This site on the BRCT domain of Streptococcus pneumoniae DNA ligase poses a mixed chemical problem. A binder must satisfy exposed backbone groups along a strand and nearby loops, while covering hydrophobic side chains scattered among polar and charged ones. All structures and effects described here are computational predictions, and real binding may differ.

Target sequence: VADAALSGLTVVLTGKLERLKRSEAKSKLESLGAKVTGSISKKTDLVVVGADAGSKLQKAQELGIQVRDEAWLESL

Starting nanobody: QVQLQESGGGLVQAGGSLRLSCAAAGRTSSISFMGWFRQAPGKEREFVGTMLFSSGITYYADSVKGRFIISRDNAKNTVYLQMNSLKPEDTAVYYCAAQDPDRLRSRGYYYWGQGTQVTVSS

Computed backbone of the complex, before any changes:
């Protein structure tokens, strides 16, 4: 079943997740249509943050990128 | 359907301290974080800092690191900005903001307070 909730969005995972394995989080994002990348850039639409996100989160805030956490991801 | 209201601004001498509050109402359970911004006259709005609600982790712009502290009162849906060692350069209207949980395809913040003036005299 195609799910377009995140279709066309470029998403970065950063930091350590508490409940999901990183591979599980990536798979869920991709199943919802997202392109998951390893680096934050001007093309990044969304950052999903865990613990110790560090400079990537600061960069996302400076660029005005949407930020969500693991709980949000699990609620989808 | 989220309403944000800042308070606590005022006039303070350089080197002083001031605490701002941002109270949230409405669909606050869907907000994962709130951020603080400021805008001096004739300048672009500038990121100050943010707090992620689930973890309590905070992040700050370099210009305020070590001087500003964000905290939260979970029972009151209120986020605070404690501003220490204030400088005249900190003079601005300070806004709290939240991202709209339904607007993933946009940049920036959708919900904004009306702002509170902070003036730091030399």
């Amino acid at each position: 079943v195609a799910d377009a909730a995140l279709s066309g969005l470029t998403v970065v995972l950063t930091g350590k997740l508490e409940r999901l394995k990183r591979s599980e989080a990536k798979s869920k994002l991709e199943s919802l249509g997202a392109k998951v990348t390893g680096s934050i850039s001007k093309k990044t639409d969304l950052v999903v943050v865990g613990a110790d996100a560090g400079s990537k989160l600061q960069k996302a805030q400076e660029l005005g990128i949407q930020v969500r956490d693991e709980a949000w991801l699990e609620s989808l | 359907q989220v309403q944000l209201q800042e308070s606590g601004g005022g006039l303070v001498q350089a080197g002083g301290s001031l605490r701002l509050s941002c109270a949230a109402a409405g669909r606050t359970s869907s907000i994962s974080f709130m951020g603080w911004f400021r805008q001096a006259p004739g300048k672009e709005r500038e990121f100050v800092g943010t707090m992620l609600f689930s973890s309590g982790i905070t992040y700050y712009a370099d210009s305020v690191k070590g001087r500003f502290i964000i905290s939260r009162d979970n029972a009151k849906n209120t986020v605070y900005l404690q501003m220490n060692s204030l400088k005249p350069e900190d003079t601005a209207v300070y806004y709290c903001a939240a991202q709209d949980p339904d607007r993933l395809r946009s940049r920036g913040y959708y919900y904004w307070g009306q702002g509170t003036q902070v003036t730091v005299s030399s």

Numbering is sequential along each chain and follows no antibody scheme. Initially, the nanobody's CDR3 loop hydrogen-bonded along target Gly64 to Arg68, while CDR2 lay against target Val49 and Leu57. Each variant was made from, and compared with, the current lead, the best design so far.

## Variant 1: positions 100 and 107

Tyrosine in place of Asp100, with tryptophan in place of Arg107, was predicted to be deleterious. In CDR3, the Asp100 backbone had bonded to target Arg68, and Arg107 to the target backbone at Lys42, Thr44 and Leu63. The variant could not be placed reliably, leaving its contacts unknown.

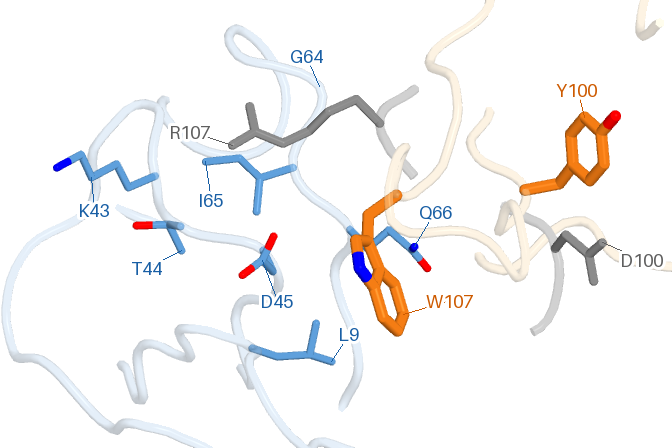
Tryptophan in place of Arg107 and tyrosine in place of Asp100 (old side chains gray, new orange), with target Thr44, Ile65 and Gln66 in blue. These views use one predicted model apiece and draw its polar contacts as dashes; the text counts only contacts that most of the models share.

## Variant 2: positions 106, 107 and 109

Glutamate in place of Ser106, leucine in place of Arg107 and tryptophan in place of Tyr109 were together predicted to be deleterious. No dependable pose emerged. Leucine cannot reproduce arginine's side-chain hydrogen bonds, but the bonds from Ser106 to target Gln66 and Tyr109 to target Gln61 may also have suffered.

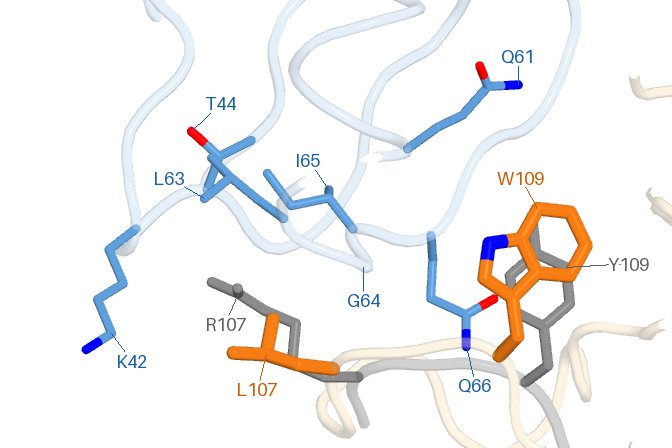
Leucine in place of Arg107 and tryptophan in place of Tyr109, with target Gln61 and Ile65.

## Variant 3: positions 50 and 54

With arginine in place of Thr50 and asparagine in place of Ser54, the predicted effect was deleterious. In CDR2, Thr50 had grazed target Gln61, and Ser54 had bonded to target Asp69. The long arginine may have crowded the interface, though the pose was too uncertain to tell.

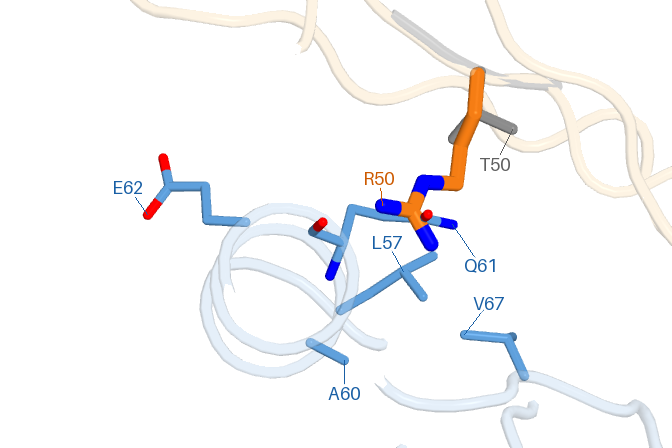
Arginine in place of Thr50, laid onto the earlier design's pose, with target Leu57, Gln61 and Val67.

## Variant 4: positions 54 and 105

Lysine in place of Ser54 and phenylalanine in place of Arg105 were predicted to be deleterious. Arg105 had rested on target Leu9 and bonded to the target backbone at Ala5 and Ser7. A phenyl ring cannot donate such bonds, a possible cost, but no trustworthy pose showed what happened.

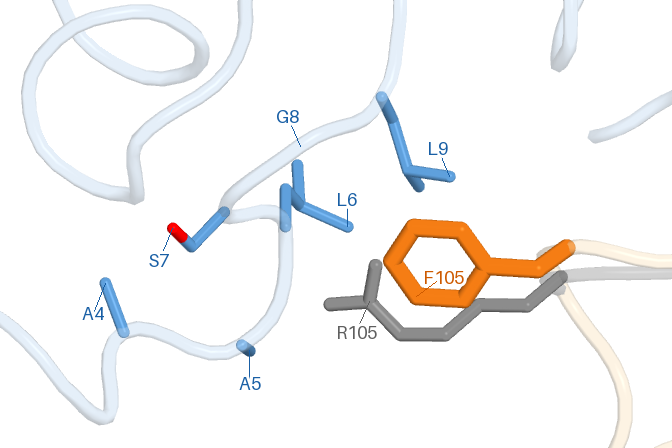
Phenylalanine in place of Arg105, with target Ala5, Ser7 and Leu9.

## Variant 5: positions 106 and 108

The prediction for glutamine in place of Ser106 and leucine in place of Gly108 was deleterious. Gly108 had paired backbone to backbone with target Gly64, a close approach that may leave no room for a side chain. The new contacts could not be established.

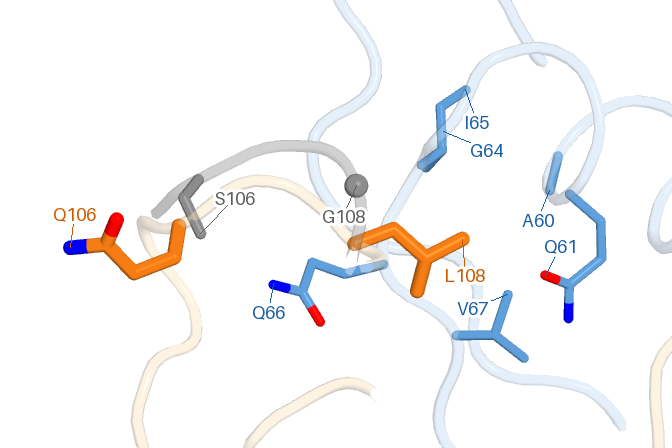
Leucine in place of Gly108 and glutamine in place of Ser106, with target Gly64 and Gln66.

## Variant 6: positions 29 and 106

Aspartate in place of Ser29 plus glycine in place of Ser106 was predicted to be neutral, so the starting design remained the current lead. Position 29, in CDR1, made no lasting contact either way. Gly106 only brushed target Gln66, and Arg105 lost its bond to target Ala5, apparently at little cost.

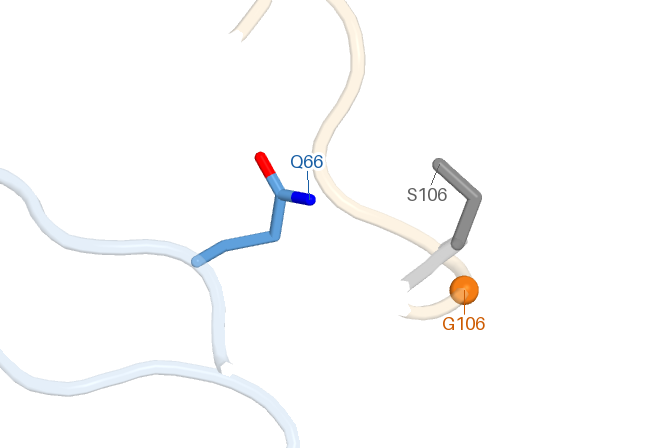
Glycine in place of Ser106, with target Gln66.

## Variant 7: positions 52 and 110

Phenylalanine in place of Leu52 and aspartate in place of Tyr110 were predicted to be beneficial, and both were kept. Leucine had packed against only target Val49, whereas the ring also covered Val67, Arg68 and Asp69. Binder Thr50 and Ser106 gained bonds to target Gln61 and Gln66, respectively, while Ser54 lost its bond to target Asp69. Position 110 made no stable contact before or after, so broader packing seemed the likelier cause.

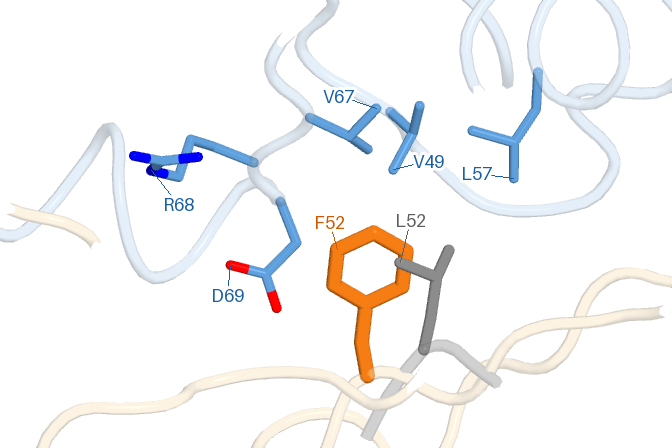
Phenylalanine in place of Leu52, with target Val49, Val67, Arg68 and Asp69.

## Variant 8: positions 107 and 108

Tryptophan in place of Arg107, with threonine in place of Gly108, was predicted to be strongly deleterious. Both original residues had lain against target Gly64. The variant had no reliable pose, but as in variants 1 and 5, added bulk may have obstructed this close approach.

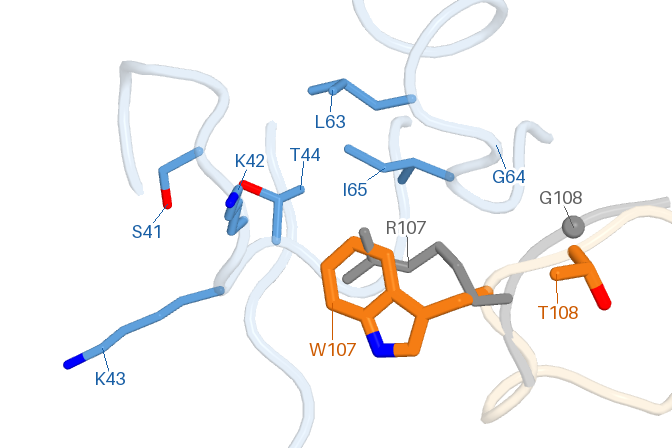
Tryptophan in place of Arg107 and threonine in place of Gly108, with target Gly64 and Ile65.

## Variant 9: positions 101, 106 and 107

Leucine in place of Pro101, glycine in place of Ser106 and aspartate in place of Arg107 were predicted to be beneficial, and all entered the current lead. Leu101 kept the backbone bond to target Arg68 and added packing against it. Gly106 retained the backbone bond to target Gln66. Asp107 gave up arginine's bonds to target Lys42 and Thr44 but still lay against Gly64 and Ile65, so those bonds appeared dispensable. Binder Gln99, Arg103 and Tyr109 gained bonds involving backbone groups, suggesting a better-seated loop despite some losses.

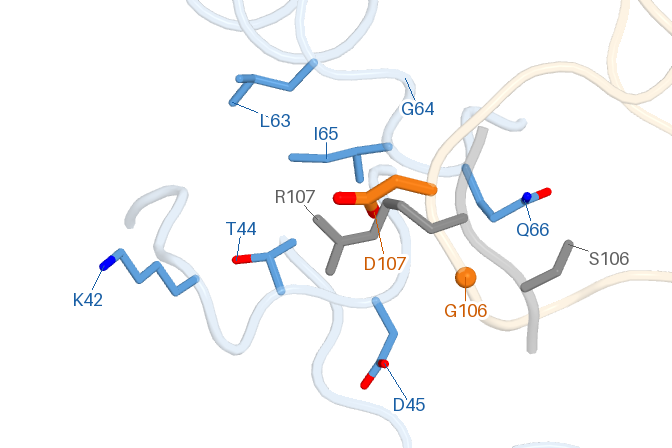
Aspartate in place of Arg107 and glycine in place of Ser106, with target Gly64, Ile65 and Gln66.

## Variant 10: positions 34 and 59

For isoleucine in place of both Met34 and Tyr59, the predicted effect was beneficial, and both were carried forward. Position 34 stayed off the interface. Tyr59 had bonded to the backbone of target Gly50 and touched Ala53 and Leu57; Ile59 instead covered target Gly54, Leu57 and Gln58. Binder Ile57 now reached target Gly50, so the smaller side chain may have let CDR2 settle closer.

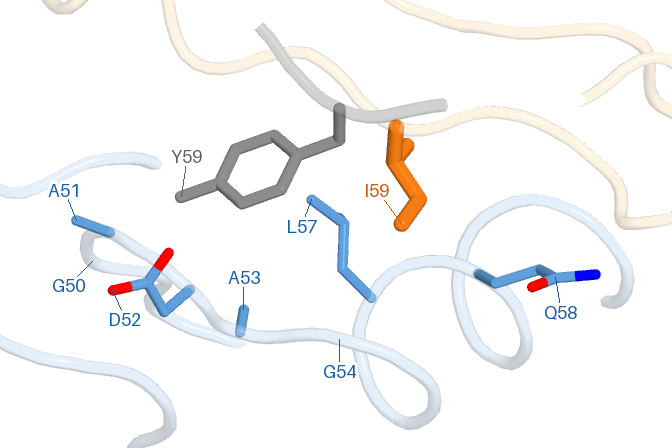
Isoleucine in place of Tyr59, with target Gly54, Leu57 and Gln58.

## Variant 11: positions 50 and 109

Serine in place of Thr50 and histidine in place of Tyr109 were predicted to be deleterious. Serine kept the hydrogen bond to target Gln61 but, lacking threonine's methyl group, lost the packing. Histidine only skimmed target Gln61 and Gly64, where tyrosine had bonded and packed. Either smaller residue could have loosened the fit.

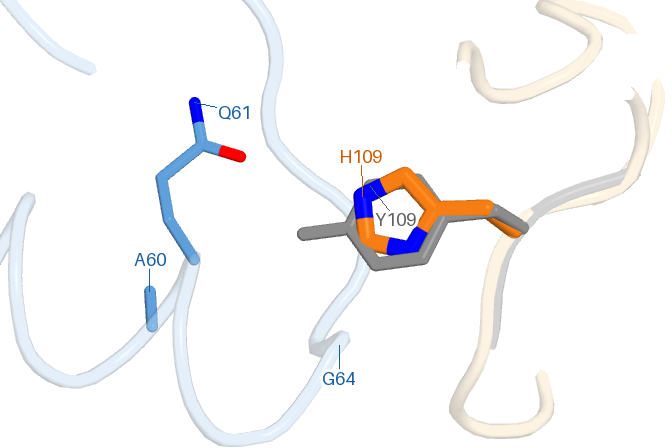
Histidine in place of Tyr109, with target Ala60, Gln61 and Gly64.

## Variant 12: positions 59 and 103

Tyrosine in place of Ile59, with isoleucine in place of Arg103, was predicted to be strongly deleterious. Tyrosine recovered its earlier contacts, and Ile103 kept the backbone bond to target Arg68. However, binder Ile57, Gly106 and Asp107 lost contacts with target Gly50, Gln66 and Ile65, respectively, suggesting that both loops had shifted.

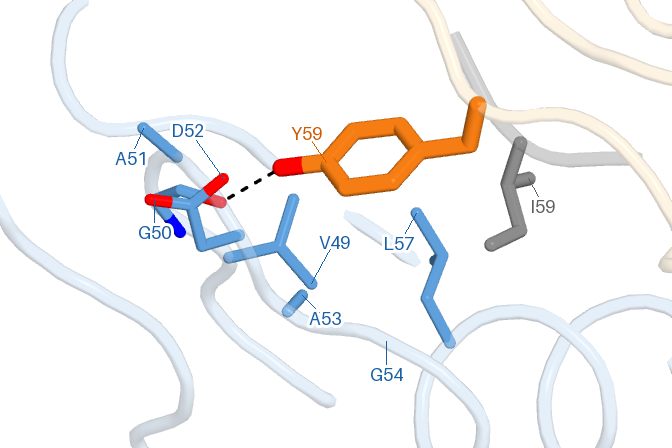
Tyrosine in place of Ile59, with target Gly50, Ala53 and Leu57.

## Variant 13: positions 32, 55 and 59

Alanine in place of Ser32, arginine in place of Ser55 and tyrosine in place of Ile59 were predicted to be neutral and were not kept. Position 32 lost only a glancing contact. Arg55 formed salt bridges with target Glu18 and Glu70 but approached the target's like-charged Arg19, while binder Phe52 and Ile57 lost some packing. Gains and losses may have cancelled.

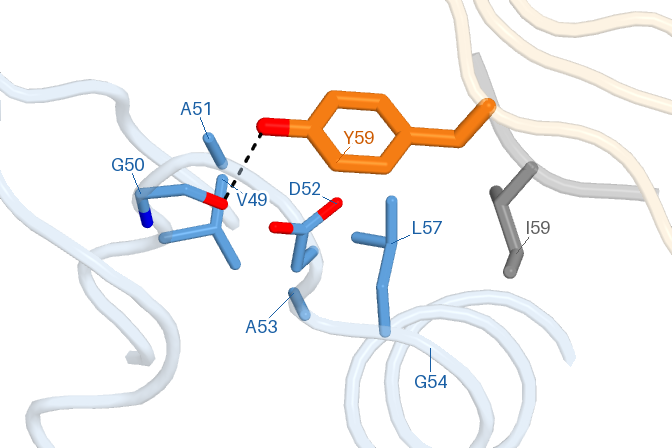
Tyrosine in place of Ile59, with target Val49 through Gly54 and Leu57.

## Variant 14: positions 52 and 101

With isoleucine in place of Phe52 and phenylalanine in place of Leu101, the predicted effect was strongly deleterious. Ile52 no longer reached target Val67 or Arg68, whereas Phe101 kept its contacts and added target Trp72. Together with variant 7, this pointed to the missing ring at 52, although neither mutation was tested alone.

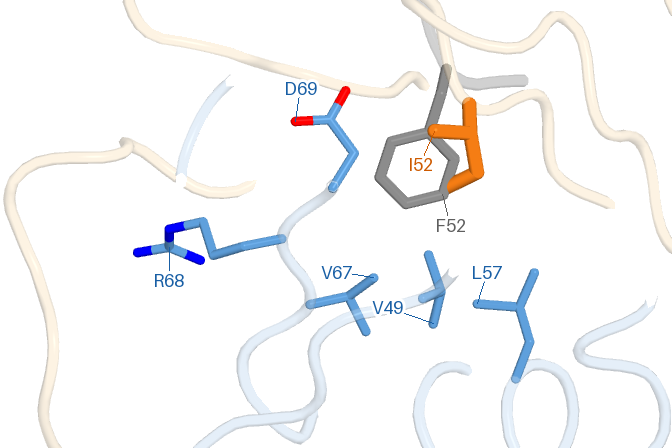
Isoleucine in place of Phe52, with target Val49, Val67 and Arg68.

## Variant 15: positions 33 and 103

Asparagine in place of Phe33 and isoleucine in place of Arg103 were predicted to be strongly deleterious. Their own contacts changed little and did not explain this, though binder Thr50 lost its hold on target Gln61. Ile103 had now featured in two large setbacks, but Phe33 may also have supported its neighbors.

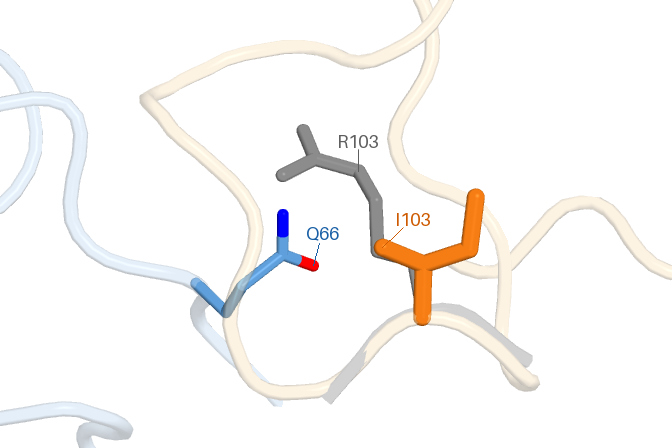
Isoleucine in place of Arg103, with target Gln66.

## Variant 16: positions 55 and 59

Arginine in place of Ser55 plus tyrosine in place of Ile59 was predicted to be neutral, leaving the current lead unchanged. Arg55 formed a salt bridge with target Glu18, while binder Phe52 and Ile57 again lost packing. The resemblance to variant 13 suggested that Ala32 had mattered little.

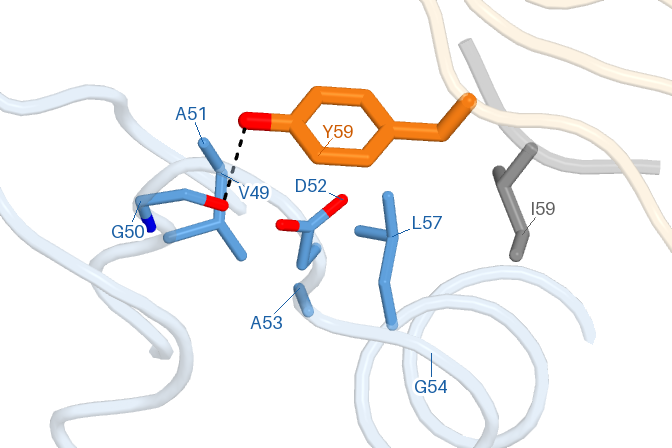
Tyrosine in place of Ile59, with target Val49, Gly50, Ala53 and Leu57.

## Variant 17: positions 105 and 106

Lysine in place of Arg105 and serine in place of Gly106 were predicted to be strongly deleterious. Lysine still touched target Leu9 but lost the bond to the Ser7 backbone. Serine added a bond to target Gln66, while binder Asp107 lost its packing against target Ile65. Since earlier leads had tolerated Ser106, losing arginine's guanidinium group seemed the likelier cause.

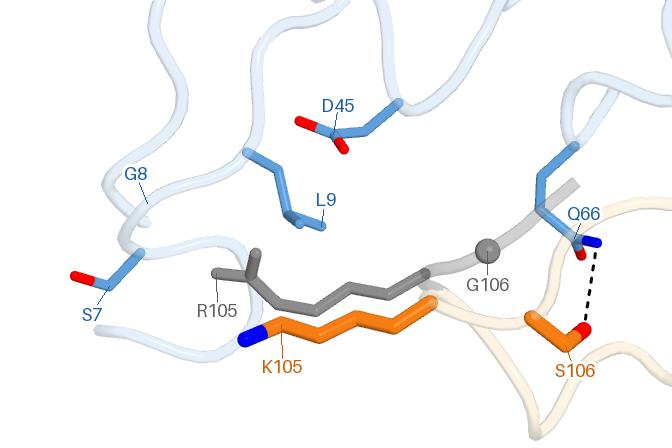
Lysine in place of Arg105 and serine in place of Gly106, with target Ser7, Leu9 and Gln66.

## What the predictions favor

The best design was variant 10, predicted to be far better than the start, with a confidently modelled interface. It carried Ile34, Phe52, Ile59, Leu101, Gly106, Asp107 and Asp110.

Final sequence: QVQLQESGGGLVQAGGSLRLSCAAAGRTSSISFIGWFRQAPGKEREFVGTMFFSSGITIYADSVKGRFIISRDNAKNTVYLQMNSLKPEDTAVYYCAAQDLDRLRGDGYDYWGQGTQVTVSS

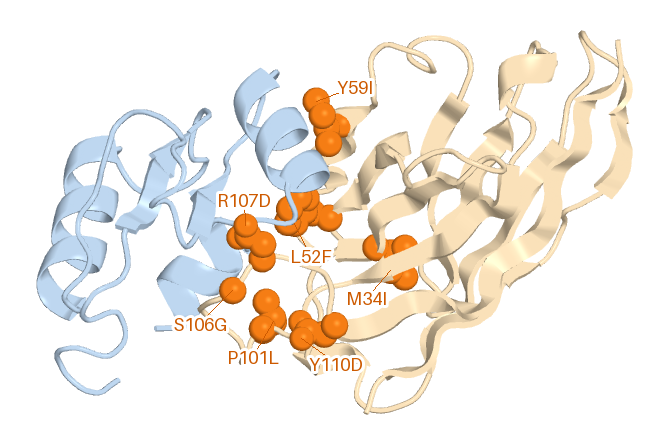
The final complex, with the target pale blue, the binder pale orange and side chains that differ from the start as orange spheres.

Because mutations came in groups, individual preferences remain inferences. In CDR2, the predictions favor an aromatic ring at 52 over target Val49 and Val67, branched hydrophobic residues at 57 and 59, and threonine at 50 against target Gln61.

In CDR3, they favor close hydrogen bonding along target Gly64 to Arg68, supplied by Gln99 and the loop's backbone, with leucine at 101, glycine at 106 and 108, and aspartate accepted at 107. They also favor keeping Arg103, Arg105 beside target Ser7 and Leu9, and Tyr109 beside target Gln61.

They disfavor bulky hydrophobic residues at 107, branched side chains at 108 and smaller residues at 50, 52 or 109. Peripheral salt bridges from position 55, tried only alongside Tyr59, brought no net predicted gain.